The target was a bacterial KTSC domain-containing protein.

Target sequence: MKRRPVSSSSLASVGYDEPTSTLEIEFTSGSVYQYFDVPAEVYSDLMSASCLGRFFSRRVRGRYRYLPL

Starting antibody Fv, numbered sequentially along each chain: VH: QVQLQQSGPGLVKPSQTLSLTCGISGDSISRKHVVWNWLRQSPSRGLEWLGRTLYYKGWKNDYAVSMKSRITINPDTSRNQFSLQLNSVTPEDTAVYYCARIVVGSSKDYVAGFAVWGRGTLVTVSS VL: QSVLTQPPSASGTPGQRVTISCSGSSSNIEQTQVNWYQQVPGKPPKLLIYYNDKRPSGVSDRFSGSKSGTSASLAISGLQSEDEADYYCEAWDESLRAYVFGGGTKLTVL

Structure prediction before any mutation:
Amino acid sequence: MKRRPVSSSSLASVGYDEPTSTLEIEFTSGSVYQYFDVPAEVYSDLMSASCLGRFFSRRVRGRYRYLPL
Amino acid sequence: QVQLQQSGPGLVKPSQTLSLTCGISGDSISRKHVVWNWLRQSPSRGLEWLGRTLYYKGWKNDYAVSMKSRITINPDTSRNQFSLQLNSVTPEDTAVYYCARIVVGSSKDYVAGFAVWGRGTLVTVSS
Amino acid sequence: QSVLTQPPSASGTPGQRVTISCSGSSSNIEQTQVNWYQQVPGKPPKLLIYYNDKRPSGVSDRFSGSKSGTSASLAISGLQSEDEADYYCEAWDESLRAYVFGGGTKLTVL
Repeated sequence: MKRRPVSSSSLASVGYDEPTSTLEIEFTSGSVYQYFDVPAEVYSDLMSASCLGRFFSRRVRGRYRYLPL
Repeated sequence: QVQLQQSGPGLVKPSQTLSLTCGISGDSISRKHVVWNWLRQSPSRGLEWLGRTLYYKGWKNDYAVSMKSRITINPDTSRNQFSLQLNSVTPEDTAVYYCARIVVGSSKDYVAGFAVWGRGTLVTVSS
Repeated sequence: QSVLTQPPSASGTPGQRVTISCSGSSSNIEQTQVNWYQQVPGKPPKLLIYYNDKRPSGVSDRFSGSKSGTSASLAISGLQSEDEADYYCEAWDESLRAYVFGGGTKLTVL
């Protein structure tokens, strides 16, 4: 999965694979997580958010099954 | 049905290397979104995660910080198994050792957490 | 000691409801999901609850889980003698980069 750099205090890059509905986030700490069964509209809203870190905390964290990489 | 079949010696002398193997039947070690783990359990320490191996842009191994100076986990794709090597053992390493599988992703079979376990191998470290 | 804190024992009579607590921190339970395991002597742990409150196929609906903040709870309703076992909570801890477990709770059915 290819990730795109983002401007955020907590997120470093974000990738999305629509065929598998998999969101992949690299945090500024260097940790990488995959999130599963993430709808494409959630990814689109994340990338359009005024504050990506807050969107992640409110709409992604704790809401999807995940794999810490 | 997925089964994990453990093998290895039950008695190891102090300062030697503990070696265990976990064979996989009914699944492939190379399957996407699968994590292969070693854990142990003792009366004094309880359940303890030791480390894992998974395939993400190559084979990736992660170890508990307390173990990383002594532990090696190796995937073996040709034999469909993965191994544990723990160097320089002491009596405090006496435990029942388990291998276990985590499956994540969008498969209907995925259940976060350790859903499939080996039967366990008691390893005693004694002179 | 264990990274997650559980009471060492719990007890109840048949038909009662029993709860087992699991206390963690902002580096584990607060940010992640909690799993629960049942273990009878001589066998490996069995996954009982995953993703805070989900039951695997074949697990009775007498078992339920919940999470709030840095704590989680396992509830067993309609207690039966076969529920006598050890119970463990587990979560991913991002600070340690490890799966961490509670110390276990020995449940006795009186």

None of these binders was made or tested, so every structure and outcome is a prediction.

## Mutant 1

Light glutamine 33, which lay against target Tyr66, was changed to asparagine. The predicted interaction matched that of the starting design, which remained the incumbent. The shorter residue still reached Tyr66 and added a backbone hydrogen bond to it, while light Tyr51 lost one to target Tyr64.

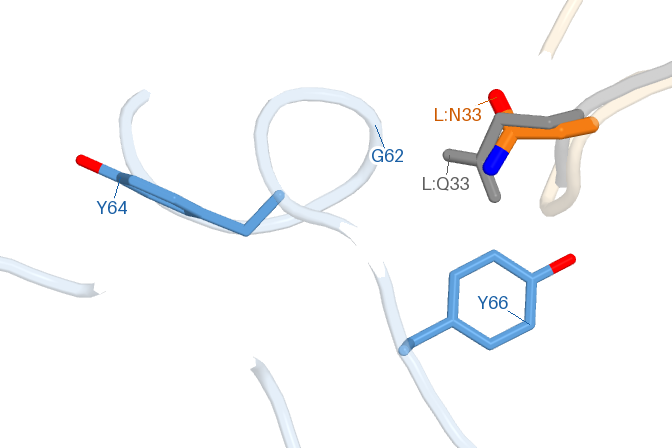
Light glutamine 33 (gray) to asparagine (orange), with target Gly62, Tyr64 and Tyr66 (blue). In every panel, a dashed line is a polar contact in that particular model; the text counts only contacts that most of the models share.

## Mutant 2

Heavy tyrosine 56 and light tyrosine 99 both became phenylalanine. The former had hydrogen-bonded to target Arg3 and Glu24; the latter had grazed target Pro68. Compared with the incumbent, the mutant showed a large loss of predicted affinity. Heavy Phe56 still touched Glu24 but made neither bond. Its missing hydroxyl was the likelier cause, although neither substitution was tried alone.

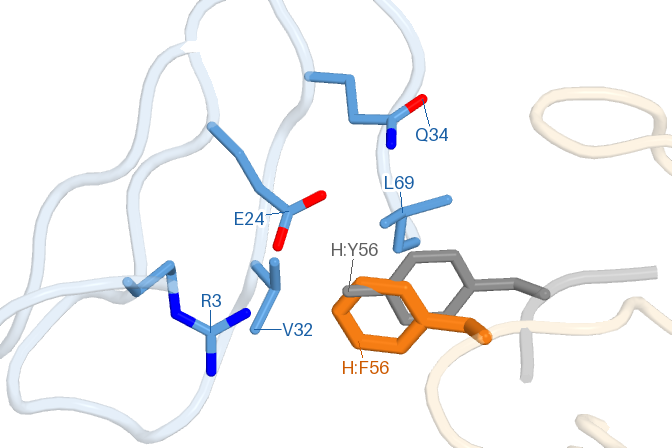
Heavy tyrosine 56 to phenylalanine, with target Arg3, Glu24 and Leu69.

## Mutant 3

Light glutamine 33 to phenylalanine was paired with light arginine 97 to tryptophan. The old residues had contacted target Tyr66 and the target Leu69 backbone, respectively. The pair was expected to improve binding, and this mutant became the incumbent. Light Phe33 covered target Gly62, Tyr64 and Tyr66, while light Trp97 spread over target Ser31, Tyr33, Pro68 and Leu69. Light Glu94 also gained a salt bridge to target Arg61. Broader nonpolar contact probably helped, but this mutant could not show which ring mattered.

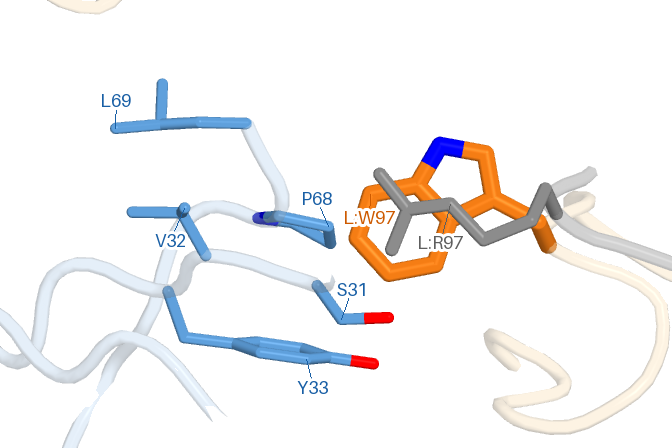
Light arginine 97 to tryptophan, with target Ser31, Tyr33, Pro68 and Leu69.

## Mutant 4

Light glutamine 31, hydrogen-bonded to target Arg61, became arginine, and light tyrosine 51, resting on target Arg65, became phenylalanine. With both included, the binder was predicted to track the incumbent closely, and neither was kept. Light Arg31 put a like charge beside Arg61, a cost perhaps offset by light Phe51 reaching target Tyr64.

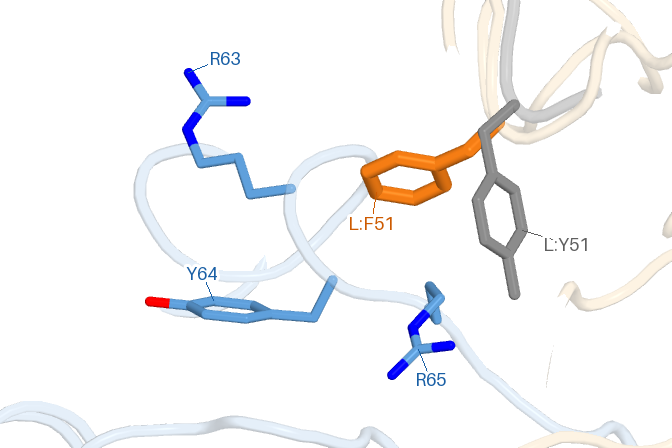
Light tyrosine 51 to phenylalanine, with target Arg63, Tyr64 and Arg65.

## Mutant 5

Light threonine 32 to alanine and light phenylalanine 33 to leucine trimmed neighbors of target Tyr66. The modelled interaction equalled that of the incumbent, which stayed. Alanine scarcely reached Tyr66, but leucine held it through packing and a backbone hydrogen bond, which apparently sufficed.

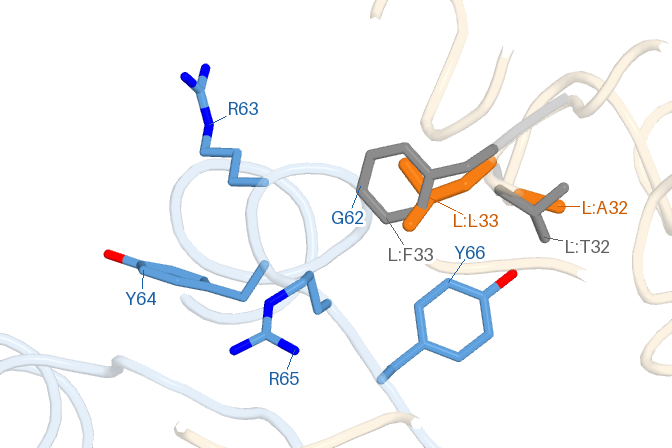
Light threonine 32 to alanine and phenylalanine 33 to leucine, with target Gly62 through Tyr66.

## Mutant 6

Light tryptophan 92, which hydrogen-bonded to target Tyr33 and leaned on target Pro68, was changed to methionine. Relative to the incumbent, predicted affinity fell sharply. Methionine merely brushed target Tyr66, and light Trp97 lost most of its contacts too. The rigid indole at 92 probably both gripped the target and supported the nearby ring.

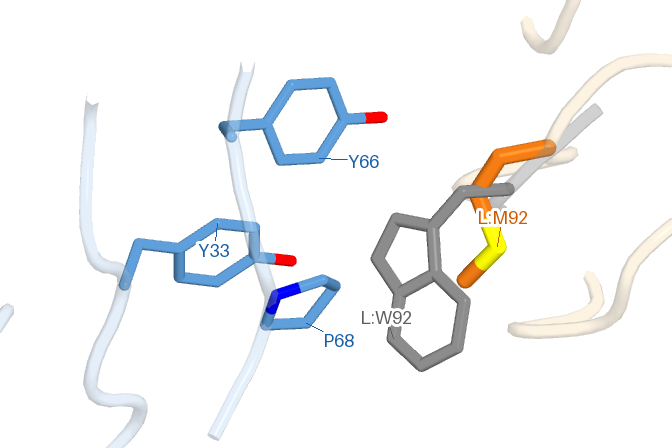
Light tryptophan 92 to methionine, with target Tyr33, Tyr66 and Pro68.

## Mutant 7

Light phenylalanine 33 to glycine and light tryptophan 97 to asparagine removed the rings lying on target Tyr66 and Pro68, respectively. The substitutions were expected to weaken binding. Glycine made no lasting contact and asparagine only skimmed target Ser31 and Tyr33, so lost packing at either site could have been responsible.

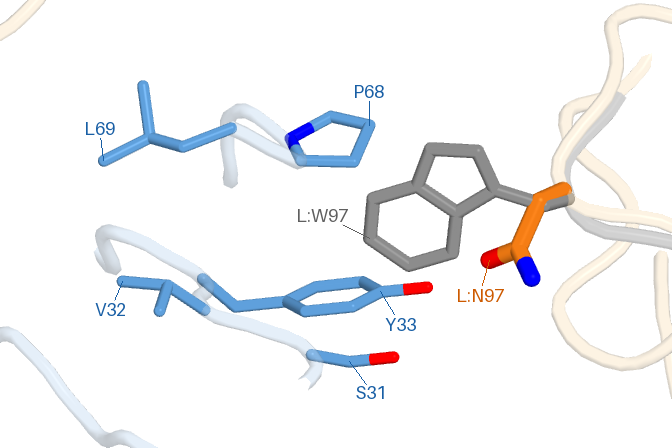
Light tryptophan 97 to asparagine, with target Ser31, Tyr33 and Pro68.

## Mutant 8

Heavy leucine 54, at the fringe of target Pro68 and Leu69, became valine, and light tyrosine 51, against target Arg65, became arginine. With these included, the binder was predicted to fall far short of the incumbent. It could not be placed reliably on the target, so repulsion between the new arginine and Arg65 remained a guess.

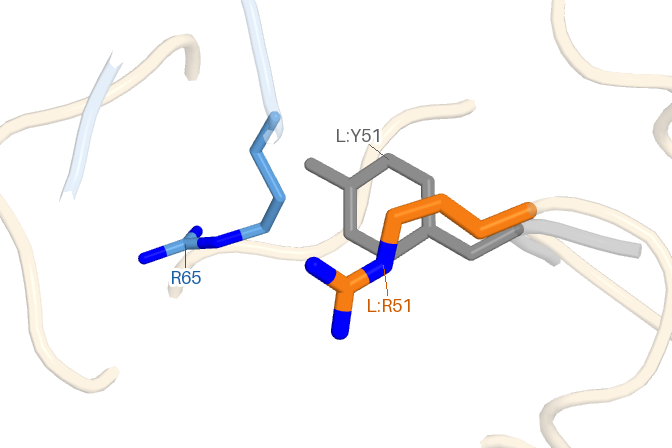
Light tyrosine 51 to arginine, overlaid on the incumbent's pose, with target Arg65.

## Mutant 9

Heavy serine 106, which grazed target Asp37 and Arg65, became lysine, and light tryptophan 97, on the patch around target Tyr33 and Pro68, became glycine. The computed interaction was weaker than the incumbent's. Neither new residue engaged the target steadily. The tryptophan had far more contact to lose, making it the likelier cause.

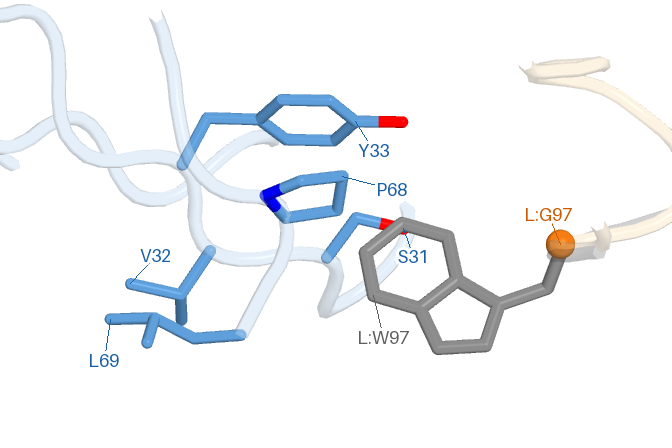
Light tryptophan 97 to glycine, with target Tyr33, Pro68 and Leu69.

## Mutant 10

Light phenylalanine 33, spanning target Gly62, Tyr64 and Tyr66, was changed to leucine alone. Against the incumbent, predicted affinity was essentially unchanged, and phenylalanine stayed. Of those partners leucine kept only Tyr66, suggesting that the ring's wider reach added little.

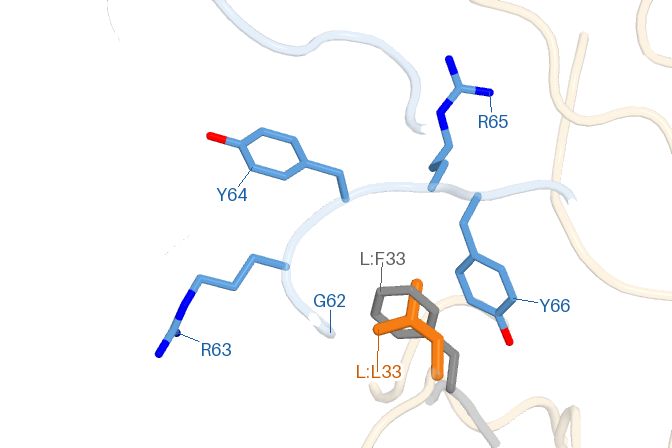
Light phenylalanine 33 to leucine, with target Gly62, Tyr64 and Tyr66.

## Mutant 11

Heavy lysine 57 to arginine, near target Arg3, accompanied light phenylalanine 33 to leucine, on target Tyr66. The pair was expected to leave binding as it was and was not retained. Leucine again held Tyr66. Heavy Arg57 hydrogen-bonded to the backbone of target Met1 but preserved the positive charge beside Arg3, perhaps limiting any benefit.

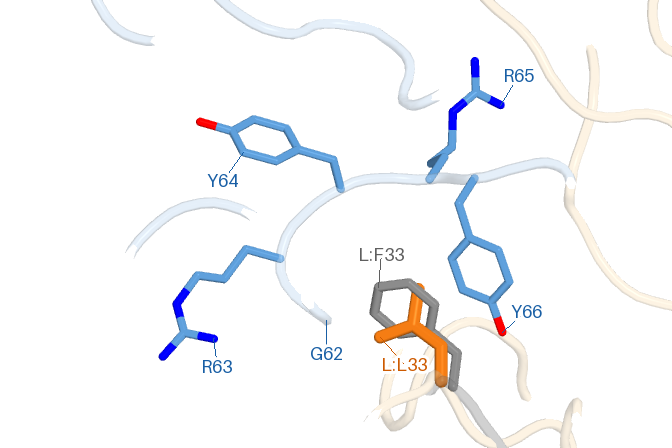
Light phenylalanine 33 to leucine, with target Gly62 through Tyr66.

## Mutant 12

Heavy tyrosine 56, bonded to target Arg3 and Glu24, became serine, and heavy serine 106, loosely beside target Asp37 and Arg65, became leucine. With both present, the binder was predicted to underperform the incumbent. Leucine found target Thr20 and Phe36, but heavy Ser56 only brushed target Leu69. Losing the tyrosine's bonds and packing probably outweighed the new contact.

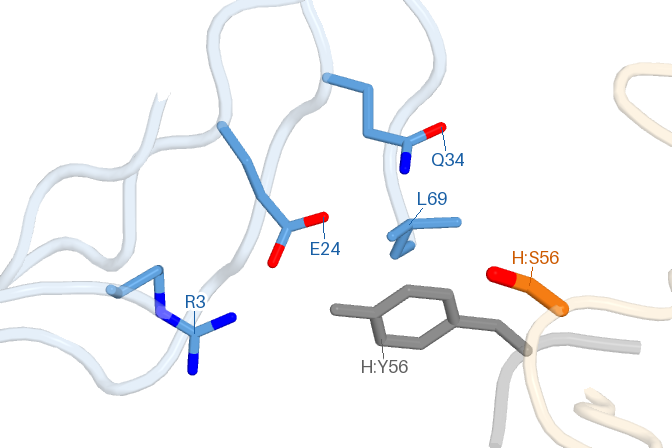
Heavy tyrosine 56 to serine, with target Arg3, Glu24 and Leu69.

## Mutant 13

Heavy leucine 54 to arginine and heavy tyrosine 56 to valine replaced a marginal neighbor of target Pro68 and the partner of target Arg3 and Glu24. The predicted interaction was far weaker than the incumbent's. No dependable pose emerged to explain why, although the result fitted the other replacements of heavy Tyr56.

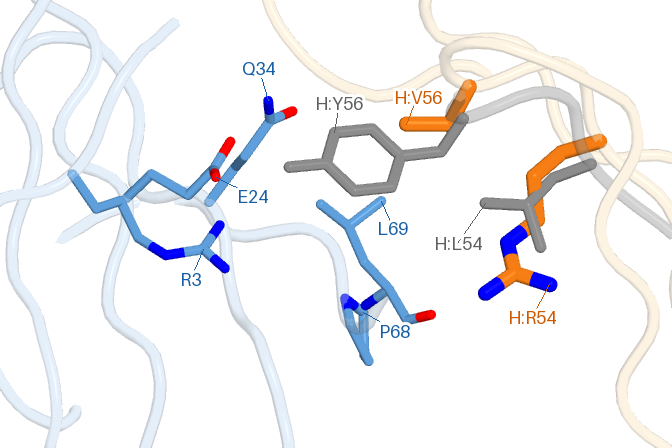
Heavy leucine 54 to arginine and tyrosine 56 to valine, overlaid on the incumbent's pose, with target Arg3, Glu24 and Pro68.

## Mutant 14

Light tryptophan 97, covering target Ser31, Tyr33, Pro68 and Leu69, was changed to asparagine alone. Compared with the incumbent, the mutant lost predicted affinity. The small polar side chain hardly reached Tyr33. This isolated the tryptophan's contribution, which probably came from covering that patch.

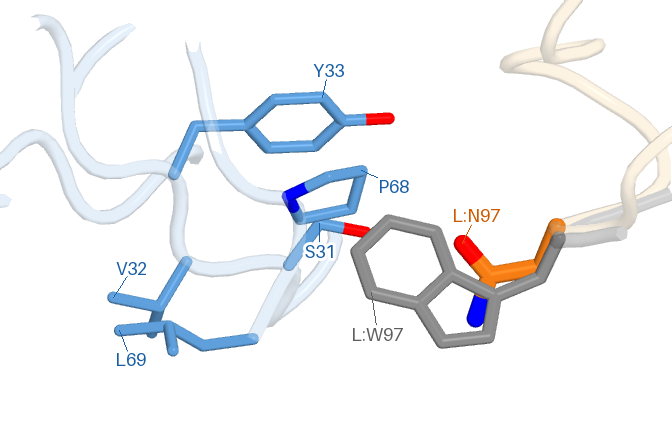
Light tryptophan 97 to asparagine, with target Ser31, Tyr33, Pro68 and Leu69.

## Mutant 15

Light glutamine 31, which lay along target Arg61 and hydrogen-bonded to it, was changed to glycine. The substitution was expected to improve binding and was carried forward. Glycine formed a main-chain hydrogen bond with target Gly62, the light Ser26 backbone picked up Arg61, and light Phe33 reached target Arg63. Removing the side chain probably let the two loops settle closer together.

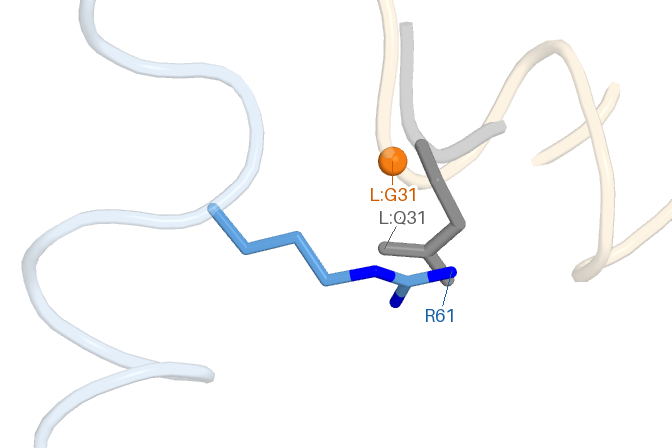
Light glutamine 31 to glycine, with target Arg61.

## Mutant 16

Heavy lysine 57, close to target Arg3, became glutamate, and heavy alanine 112, without a stable target partner, became aspartate. With both included, the binder was predicted to outbind the incumbent and replaced it. Heavy Glu57 hydrogen-bonded to the target Met1 backbone, heavy Asp112 formed a salt bridge with target Arg65, and heavy Tyr56 gained bonds to target Met1 and Gln34, although heavy Lys60 let go of target Leu69. Better charge matching was the likely reason, but the substitutions' shares could not be separated.

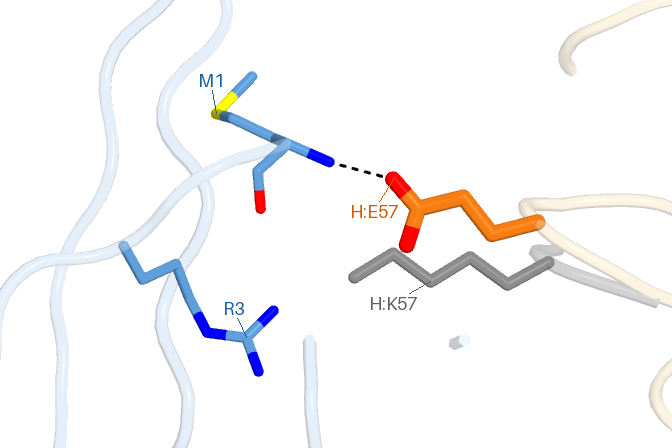
Heavy lysine 57 to glutamate, with target Met1 and Arg3.

## Mutant 17

Heavy histidine 33, which hydrogen-bonded to target Gln34 and rested on target Phe36, was changed to arginine. The modelled interaction matched the incumbent's, and histidine stayed. Arginine kept the Phe36 contact without the bond, suggesting that the bond was dispensable.

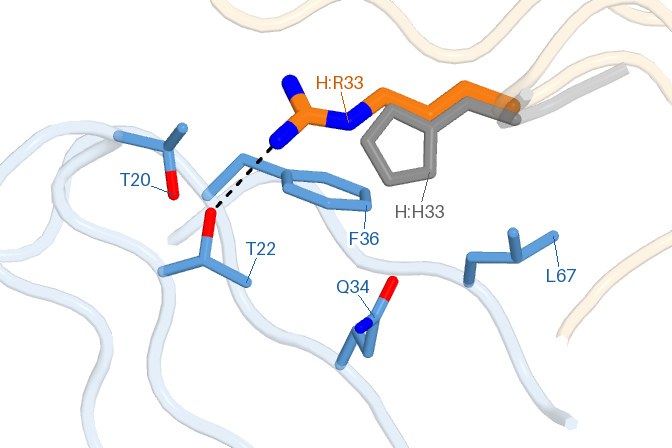
Heavy histidine 33 to arginine, with target Gln34 and Phe36.

## Mutant 18

Light tryptophan 97, still over target Ser31, Tyr33, Pro68 and Leu69, was changed to phenylalanine. Predicted affinity was about that of the incumbent, which was retained. The smaller ring kept Tyr33 and Pro68, apparently the core of this patch.

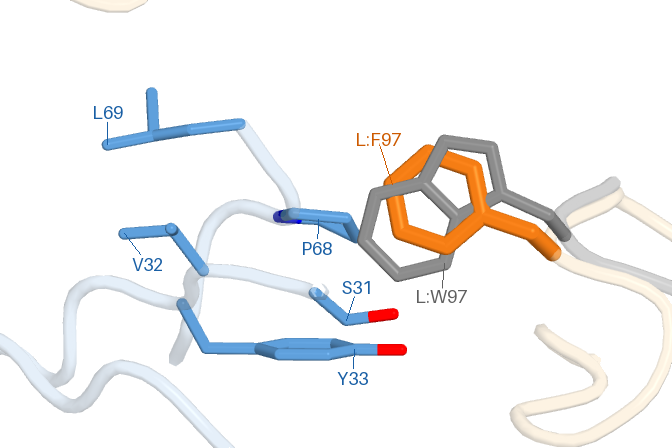
Light tryptophan 97 to phenylalanine, with target Ser31, Tyr33, Pro68 and Leu69.

## What the predictions favored

Mutant 16 was the best overall, predicted to bind far better than the start. It carried light Gly31, Phe33 and Trp97 with heavy Glu57 and Asp112.

Final sequence: VH: QVQLQQSGPGLVKPSQTLSLTCGISGDSISRKHVVWNWLRQSPSRGLEWLGRTLYYEGWKNDYAVSMKSRITINPDTSRNQFSLQLNSVTPEDTAVYYCARIVVGSSKDYVDGFAVWGRGTLVTVSS VL: QSVLTQPPSASGTPGQRVTISCSGSSSNIEGTFVNWYQQVPGKPPKLLIYYNDKRPSGVSDRFSGSKSGTSASLAISGLQSEDEADYYCEAWDESLWAYVFGGGTKLTVL

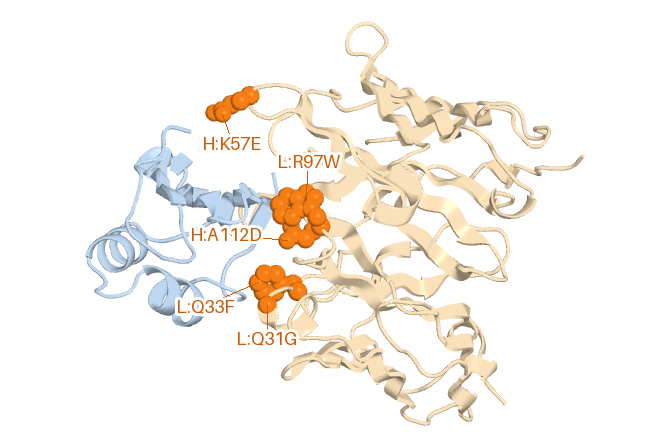
The final complex, with the target pale blue, the binder pale orange and side chains differing from the start as orange spheres.

The predictions favored aromatic cover for target Tyr33 and Pro68: tryptophan at light 92 and tryptophan or phenylalanine at light 97. They also favored tyrosine at heavy 56, offering both ring and hydroxyl near target Glu24, although it was never replaced alone. At light 33, either phenylalanine or leucine served against target Tyr66, while glycine at light 31 suited the backbone of target Gly62. Acidic residues at heavy 57 and 112, tried only together, suited the basic surface around target Arg3 and Arg65.

The predictions argued against methionine at light 92, asparagine or glycine at light 97 and, less certainly, against replacing heavy Tyr56 or placing arginine at light 51 or heavy 54. No mutant that added positive charge improved predicted binding to this arginine-rich site.